# Designing a Minibinder for a Universal Stress Protein

The surface we set out to cover belonged to a universal stress protein from Enterobacteriaceae. It comprised one face of a helix and the neighbouring loops, where phenylalanines and leucines lay among charged side chains. Our 65-residue binder met it mainly with its second and third helices.

The target sequence: MYNTILMPVDVFEMELSDKAIRHAEFLAQEEGIIHLLHVLPGSANLSLHRFAADIRRFEEHLEAEANQRLQTLKQHFTLPESRLRSHVRFGSVRDEVNAMAKELHADVVVIGSHDPSITTHLLGSNASSVVRHAHVPVFVVR

The starting binder: MTLEEQFFDKVGRDARFREAYNILIKLRDSLPELGGDERRQLKNYVDIQFATNFRVTLAAVRAEQ

The two are predicted to dock like this:
Amino acid sequence: MYNTILMPVDVFEMELSDKAIRHAEFLAQEEGIIHLLHVLPGSANLSLHRFAADIRRFEEHLEAEANQRLQTLKQHFTLPESRLRSHVRFGSVRDEVNAMAKELHADVVVIGSHDPSITTHLLGSNASSVVRHAHVPVFVVR
Amino acid sequence: MTLEEQFFDKVGRDARFREAYNILIKLRDSLPELGGDERRQLKNYVDIQFATNFRVTLAAVRAEQ
């Protein structure tokens, strides 16, 4: 039974397919909660003092837009909003996905398998890294 | 569809995302005035943002060159 499902998504550069949404909802059954996660690149290690204000504004705009697009993405799910959660994190996809899976005690990570800018079914670099480093089951939707 | 139309179609019509893109361009345009480690760090940050958040737009621009 999958009570806690983590779905890493890219709301800027990738469309989450109806197929991926339907599989996640099938796994959730009657009580599972789906957590959507978008990871933005972090700037914590940069020493760019003269650009700090611009970088902060840039990241605030991206975070606000990511949150808005996550709310819109929820509308494509048939589950009630009470069973959907959305998260934005700063860092690397691998590390933030693994950290959130551990924090939530996720039963499964559900991911798409390809970059929409590529015409083949090769795994995108983020999806491949999640699969290779996960500590919980990964359900890859092709 | 023009490059500008492709960009706004992909990044949406929300003013916040357009503002983020404009700031990123401002940062990129500052690079020629910099040297040393500051230039390297800013260039890497800008390149990462284009590769992760604006990748489709970057690919479209490169295809036209």

Every structure and outcome here was computed, and none was measured at the bench. Each mutant was built on the best design so far and compared with it, and every substitution was in the binder.

## The second helix and its surroundings

We began with arginine in place of Lys26, which formed a salt bridge with the target's Asp54 and sat near the like charge of its Arg57. This mutant was predicted to match the starting design. Arginine kept the salt bridge, so either positive side chain seemed adequate. We kept lysine.

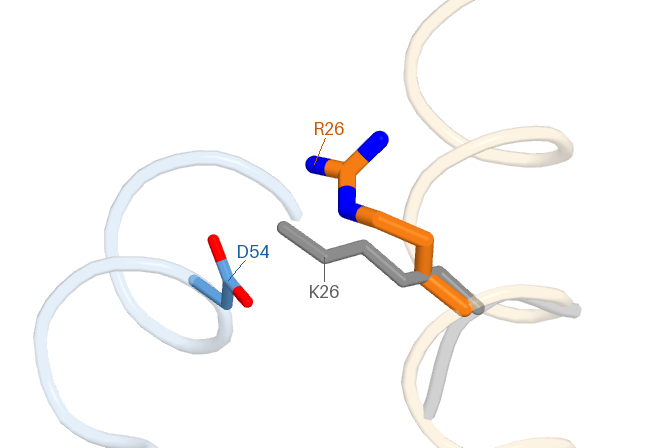
Arginine in place of Lys26 beside the target's Asp54, with the old side chain gray, the new one orange and target residues blue. Each close-up shows one of several predicted models, with close polar atoms joined by dashes; a bond that most other predictions lack is treated as absent in the text.

Next came alanine in place of Val11 and methionine in place of Arg16. The backbone of Val11 had hydrogen-bonded to the target's Arg69, while Arg16 touched its Ala64 and hydrogen-bonded to its Gln68. In the model, this sequence bound with about the same tightness. Both hydrogen bonds disappeared and only the Ala64 contact remained, suggesting that they had contributed little. Neither substitution was kept.

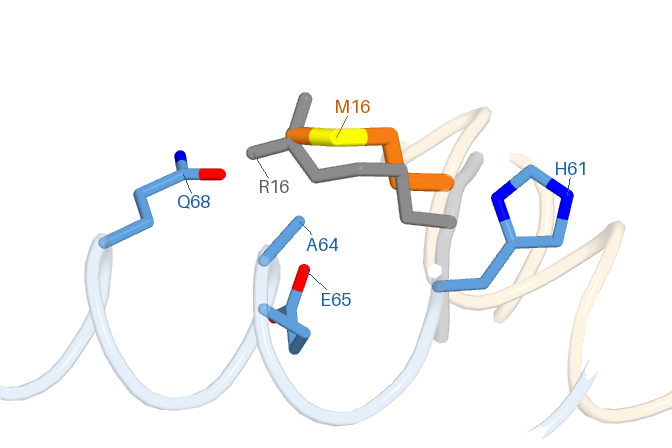
Methionine in place of Arg16, with the target's His61, Ala64, Glu65 and Gln68.

Then we tried proline in place of Lys26, the partner of the target's Asp54. Predicted binding went down. Proline made no lasting contact with the target, and since it lacks a backbone amide hydrogen, it may have disturbed the helix as well as removing the salt bridge.

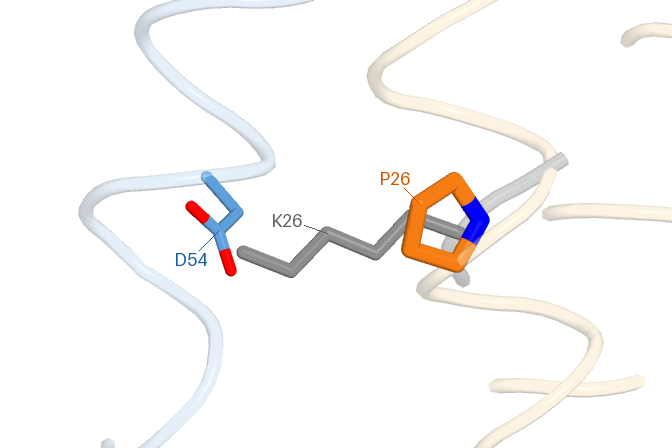
Proline in place of Lys26, with the target's Asp54.

Another mutant had lysine in place of Leu27 and tyrosine in place of Gln49. Leu27 had rested on the target's Phe51, and Gln49 on its Pro41 and Phe58. The pair sharply reduced predicted affinity, and the model could not place the binder with confidence. A charge against a hydrophobic patch or a bulky ring in a tight space could each have been responsible.

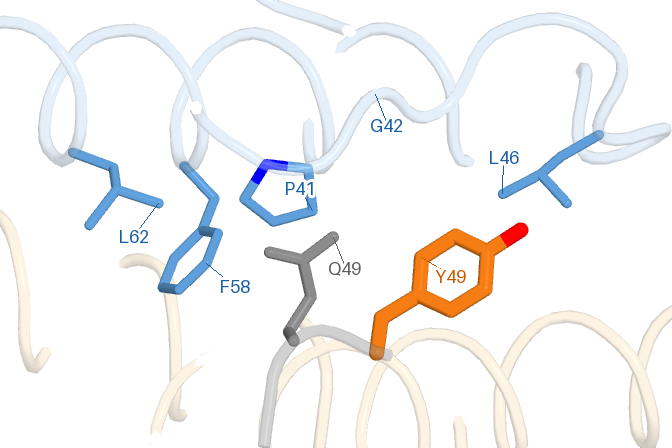
Tyrosine in place of Gln49, with the target's Pro41, Gly42, Leu46, Phe58 and Leu62.

## The third helix and the target's loop

We put arginine in place of Gln41 and glutamate in place of Asp47. Gln41 had touched the target's Ser47 and Leu48, hydrogen-bonding to the serine's backbone, while Asp47 had no stable contact. This mutant outperformed the starting design in the prediction and became the best design so far, carrying both substitutions forward.

Arg41 touched only the target's Leu48, and Glu47 remained out of contact. Farther away, the binder's Lys10 gained a hydrogen bond to the backbone of the target's Phe12, and the binder's Asp14 a salt bridge to the target's Arg69. The local contacts did not explain the gain, and neither substitution could be credited alone.

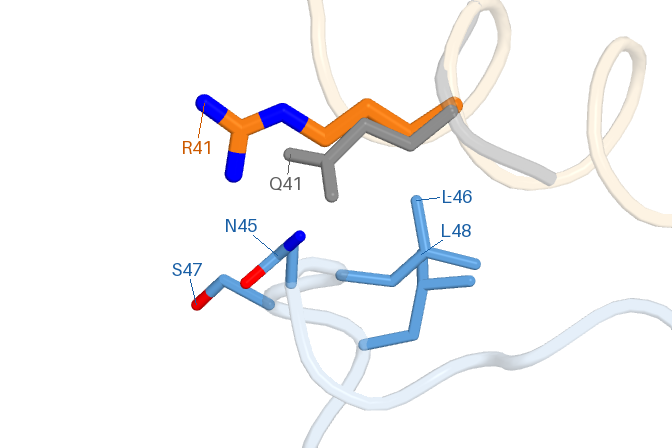
Arginine in place of Gln41, with the target's Asn45, Leu46, Ser47 and Leu48.

Next we had glutamine in place of Arg41, which lay against the target's Leu48, and lysine in place of Ala51, which had no regular partner. This sequence was predicted to bind more loosely. Glutamine recovered its hydrogen bond to the target's Ser47 and Lys51 stayed out of contact, but the binder's Lys10 lost its bond to the target's Phe12. Either substitution might have caused the decline.

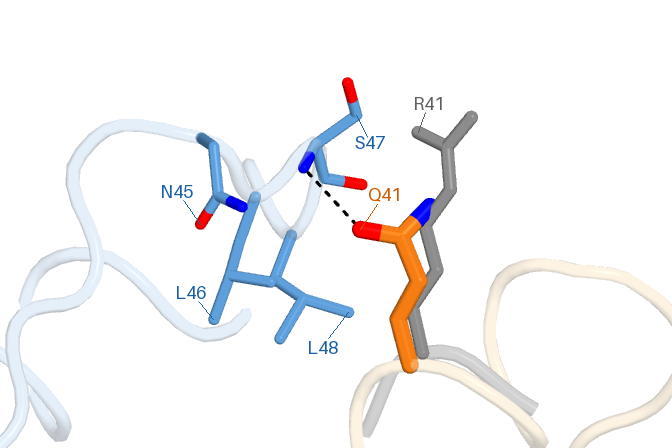
Glutamine in place of Arg41, with the target's Asn45, Leu46, Ser47 and Leu48.

## Along the target's helix

With proline in place of Glu19, which leaned on the target's His61, computed binding went down. Proline still touched the histidine, but the binder's nearby Arg16 lost its contact with the target's Ala64. Distortion of the second helix was a plausible cause.

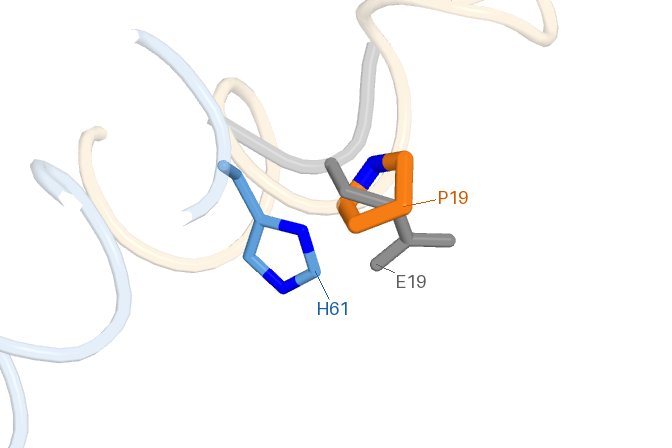
Proline in place of Glu19, with the target's His61.

We then put arginine in place of Ile23, which nestled against the target's Asp54, Arg57 and Phe58. The substitution greatly reduced predicted affinity. Arginine still reached Arg57 and Phe58, but it set a positive charge beside that of Arg57. Repulsion, together with the loss of a compact hydrophobic side chain, probably accounted for the drop.

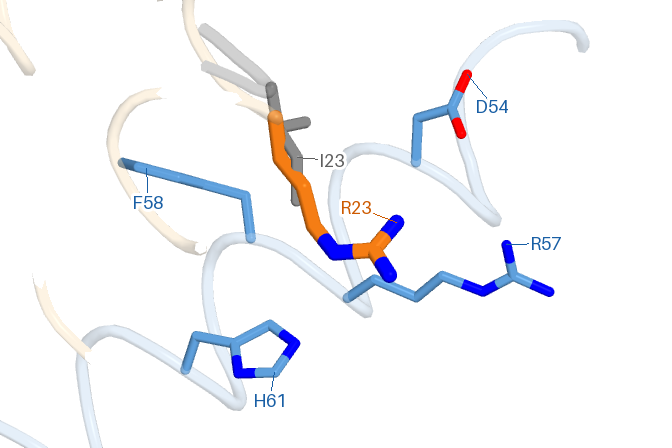
Arginine in place of Ile23, with the target's Asp54, Arg57, Phe58 and His61.

## The third helix between the target's loops

We tried valine in place of Ile48, which touched the target's Pro41. The mutant was predicted to match the best design so far. Valine preserved the contact, so the extra carbon of isoleucine appeared dispensable, though Ile48 stayed.

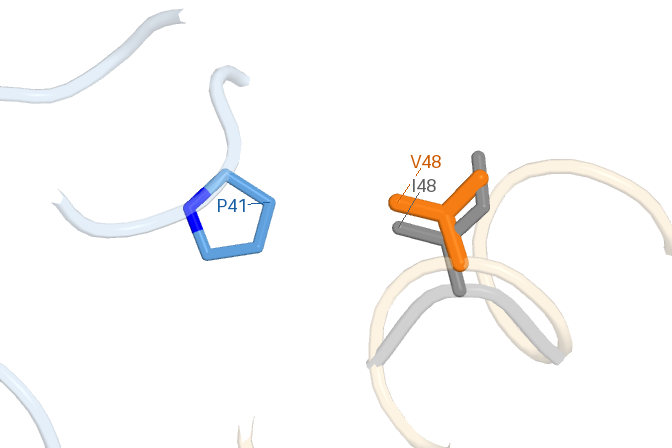
Valine in place of Ile48, with the target's Pro41.

Next came phenylalanine in place of Gln49 and lysine in place of Arg55. Gln49 lay against the target's Pro41 and Phe58, and Arg55 formed a salt bridge with its Glu13. The modelled sequence bound far more loosely. Lysine kept the salt bridge, and phenylalanine even added a contact with the target's Leu62, but the binder's Ala20 lost touch with that same leucine. The ring may have crowded the interface, although its effect could not be separated from the lysine's.

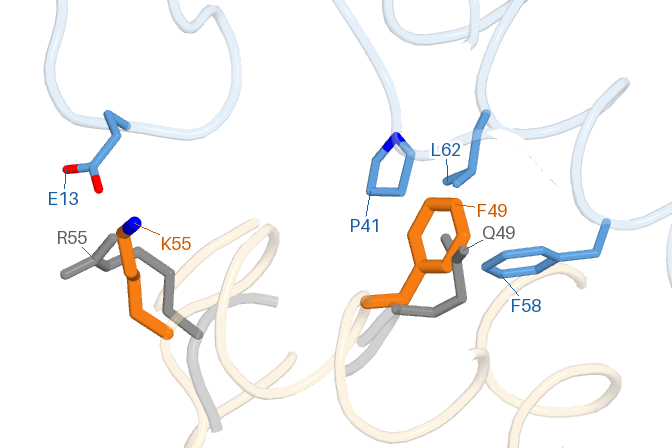
Phenylalanine in place of Gln49 and lysine in place of Arg55, with the target's Glu13, Pro41, Phe58 and Leu62.

Then we put serine in place of Asn53, which pressed against the target's Phe12 and Leu62. Predicted binding went up by a large margin, and this became the best design so far, so Ser53 was carried forward.

Serine only grazed the target's Phe58, but the whole binder shifted. Its Phe17 now reached the target's His61, and its Glu19 formed a salt bridge with the target's Arg57. A polar amide is a poor partner for hydrophobic side chains, and shrinking it probably let the binder settle into a better position.

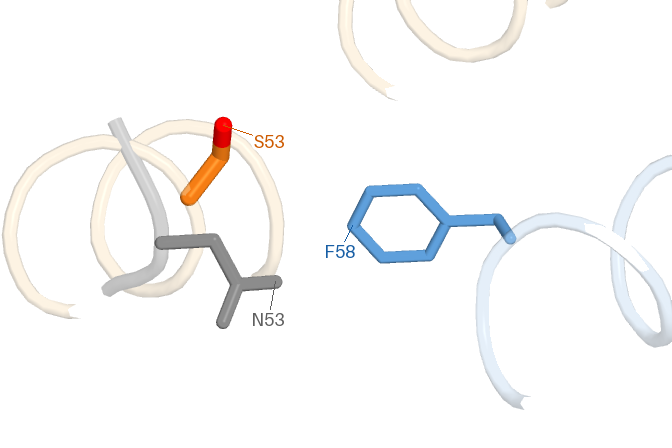
Serine in place of Asn53, with the target's Phe58 and the old binder laid onto the new pose.

On that design we tried glutamine in place of Arg41 and methionine in place of Gln49. Arg41 now touched the target's Leu46 and hydrogen-bonded to the backbone of its Ser47, while Gln49 touched its Phe58 and hydrogen-bonded to the backbone of its Pro41. The pair was roughly neutral for predicted affinity and was not kept. Gln41 touched the target's Leu48, and methionine lay against Pro41 and Phe58 without the hydrogen bond. A flexible, uncharged side chain seemed sufficient at position 49.

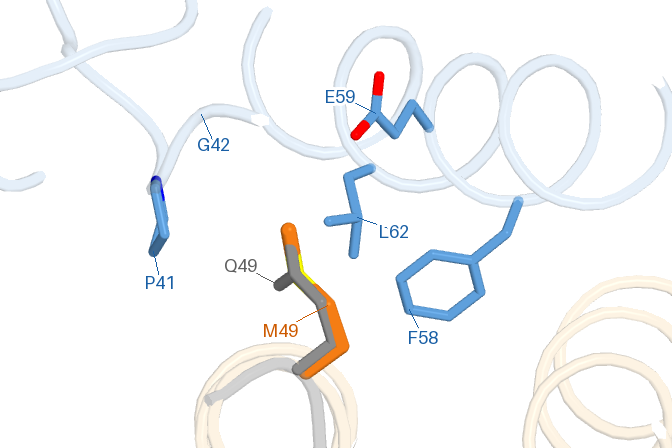
Methionine in place of Gln49, with the target's Pro41, Gly42, Phe58, Glu59 and Leu62.

Another mutant had aspartate in place of Glu38 and threonine in place of Tyr45. Glu38 had paired with the target's Arg50, and Tyr45 had touched its Leu46 and Ile55 and hydrogen-bonded to its Glu59. The prediction put this mutant about level with the best design so far, which we retained. Asp38 touched the target's Leu48, and threonine kept only Leu46. The binder's Glu33 took over the salt bridge to Arg50, perhaps compensating, but the contacts did not explain why losing the tyrosine cost so little.

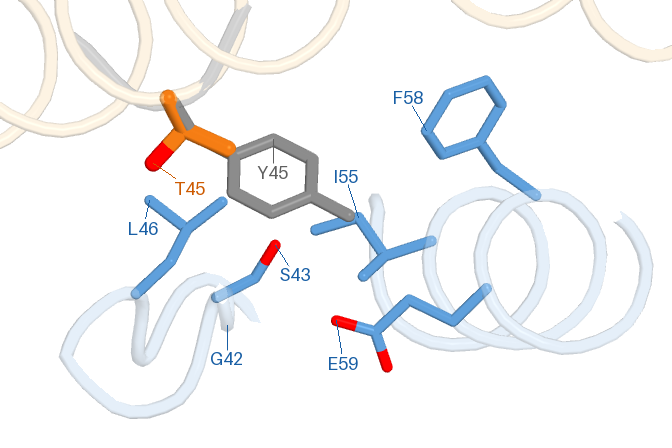
Threonine in place of Tyr45, with the target's Gly42, Ser43, Leu46, Ile55, Phe58 and Glu59.

We next combined glutamine in place of Arg41, the partner of the target's Leu46 and Ser47, with methionine in place of Phe50, which had no lasting target contact. This sequence bound with essentially unchanged tightness in the model and was set aside. Glutamine kept both contacts and added the target's Leu48, while Met50 stayed clear of the target. Position 41 apparently needed no charge in this pose.

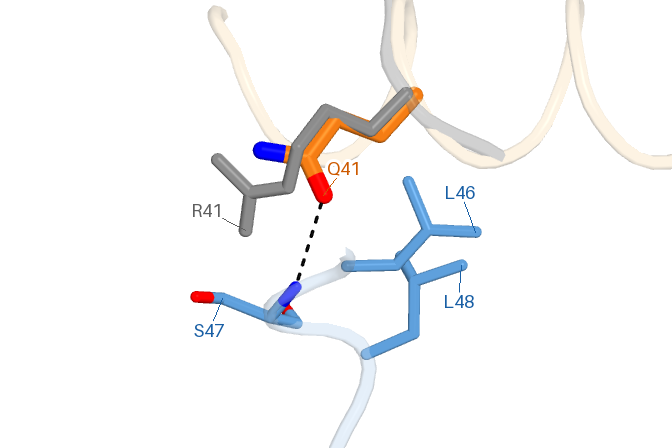
Glutamine in place of Arg41, with the target's Leu46, Ser47 and Leu48.

Then came glutamate in place of Gln49, which contacted the target's Pro41 and Phe58, and asparagine in place of Ala60, which just brushed its Glu65 and Arg69. Predicted binding went down steeply. Asn60 made no stable contact, and Glu49 touched the same partners as glutamine but lost the hydrogen bond to Pro41. Methionine had managed without that bond, so a negative charge near Phe58 and the target's Glu59 was a likelier problem, though Asn60 may have contributed.

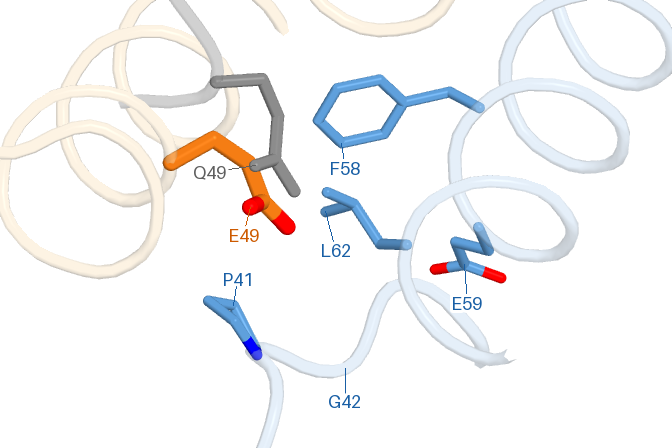
Glutamate in place of Gln49, with the target's Pro41, Gly42, Phe58, Glu59 and Leu62.

## The rim and the loop between the binder's helices

We paired aspartate in place of Glu38 with glutamine in place of Arg41, altering the partners of the target's Arg50 and of its Leu46 and Ser47. These substitutions were about neutral for computed affinity and were not kept. Asp38 touched the target's Leu48, Gln41 held on to Leu46, and the binder's Glu33 again paired with Arg50. This edge seemed able to exchange partners at little cost.

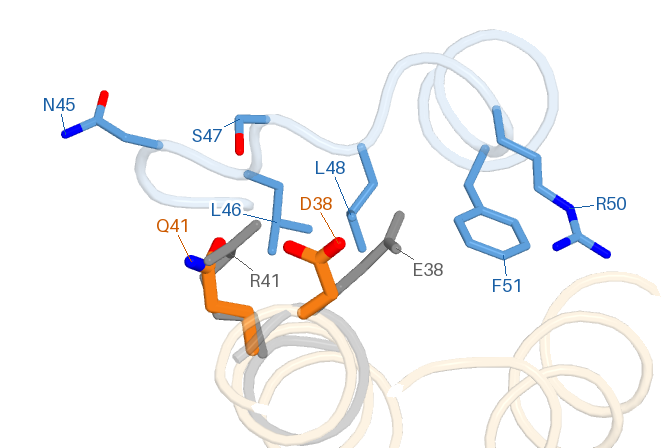
Glutamine in place of Arg41 and aspartate in place of Glu38, with the target's Leu46, Ser47, Leu48, Arg50 and Phe51.

We then tried valine in place of Ser30, which touched the target's Phe51, and methionine in place of Thr52, which touched its Pro41 and Leu62. The mutant was predicted to match the best design so far. Both kept their partners, and methionine also reached the target's Phe12. The added hydrophobic contact brought no evident benefit, so neither was adopted.

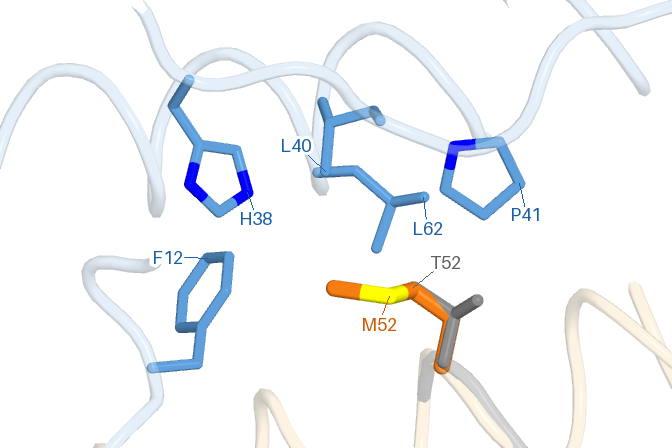
Methionine in place of Thr52, with the target's Phe12, His38, Leu40, Pro41 and Leu62.

Next we put arginine in place of Leu34 and methionine in place of Arg41. Leu34, in the binder's loop, had rested on the target's Arg50 and Phe51, and Arg41 on its Leu46 and Ser47. This sequence was expected to bind about as tightly and was not kept. Arg34 lost contact, while Met41 touched the target's Ser47 and Leu48. The binder's Glu38 picked up Phe51, possibly covering for the leucine.

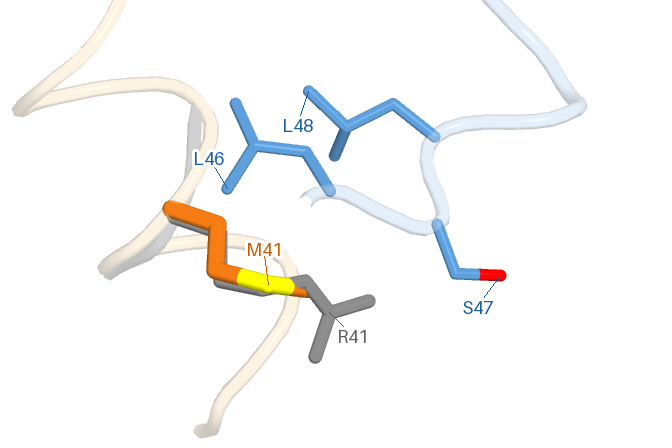
Methionine in place of Arg41, with the target's Leu46, Ser47 and Leu48.

With glutamine in place of Leu34 alone, changing the residue that lay on the target's Arg50 and Phe51, predicted binding stayed about the same. Glutamine made no lasting contact either, suggesting that this loop position contributed little. We kept leucine.

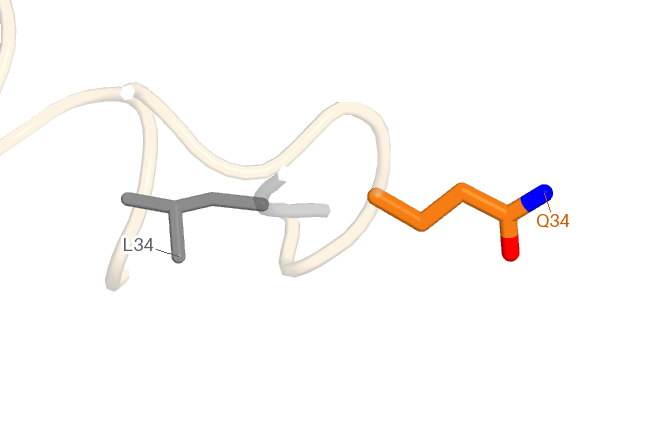
Glutamine in place of Leu34, with the old binder laid onto the new pose and no target residue close enough to be drawn.

## The whole interface

The best design overall had arginine in place of Gln41, glutamate in place of Asp47 and serine in place of Asn53. It was predicted to bind far better than the starting design, with a confidently modelled interface.

Its sequence: MTLEEQFFDKVGRDARFREAYNILIKLRDSLPELGGDERRRLKNYVEIQFATSFRVTLAAVRAEQ

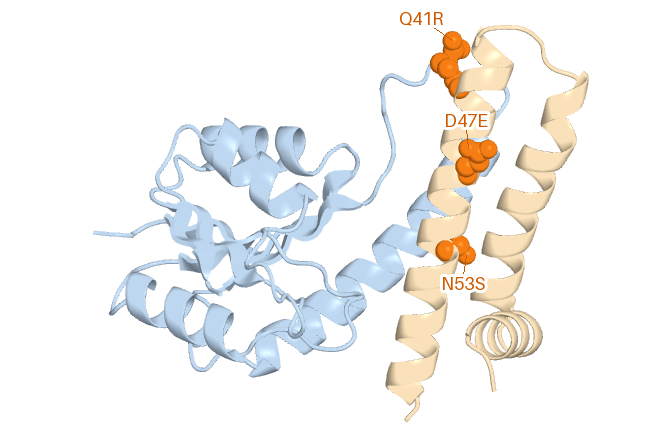
The final complex, with the target pale blue, the binder pale orange and the side chains that differ from the start as orange spheres.

So what did this target want? The predictions favored hydrophobic cover for its Phe58 and Phe51, supplied by the binder's Ala20, Ile23, Leu24, Leu27 and Leu42, although only Ile23 was tested alone. Around that core they favored complementary charges: lysine or arginine at binder position 26 for the target's Asp54, with the binder's Glu19 meeting the target's Arg57, and its Arg55 meeting the target's Asp10 and Glu13. The clearest gain from a single substitution came from a small side chain, serine, at position 53.

Binder position 49 accepted glutamine or methionine, while every mutant with an aromatic or acidic residue there fared far worse, always alongside another substitution. Positions 34, 38 and 48 were forgiving, as were 41 and 45 in the shifted pose. The predictions argued against proline in the second helix and against a positive charge at position 23, and they favored a comfortable fit over simply adding contacts.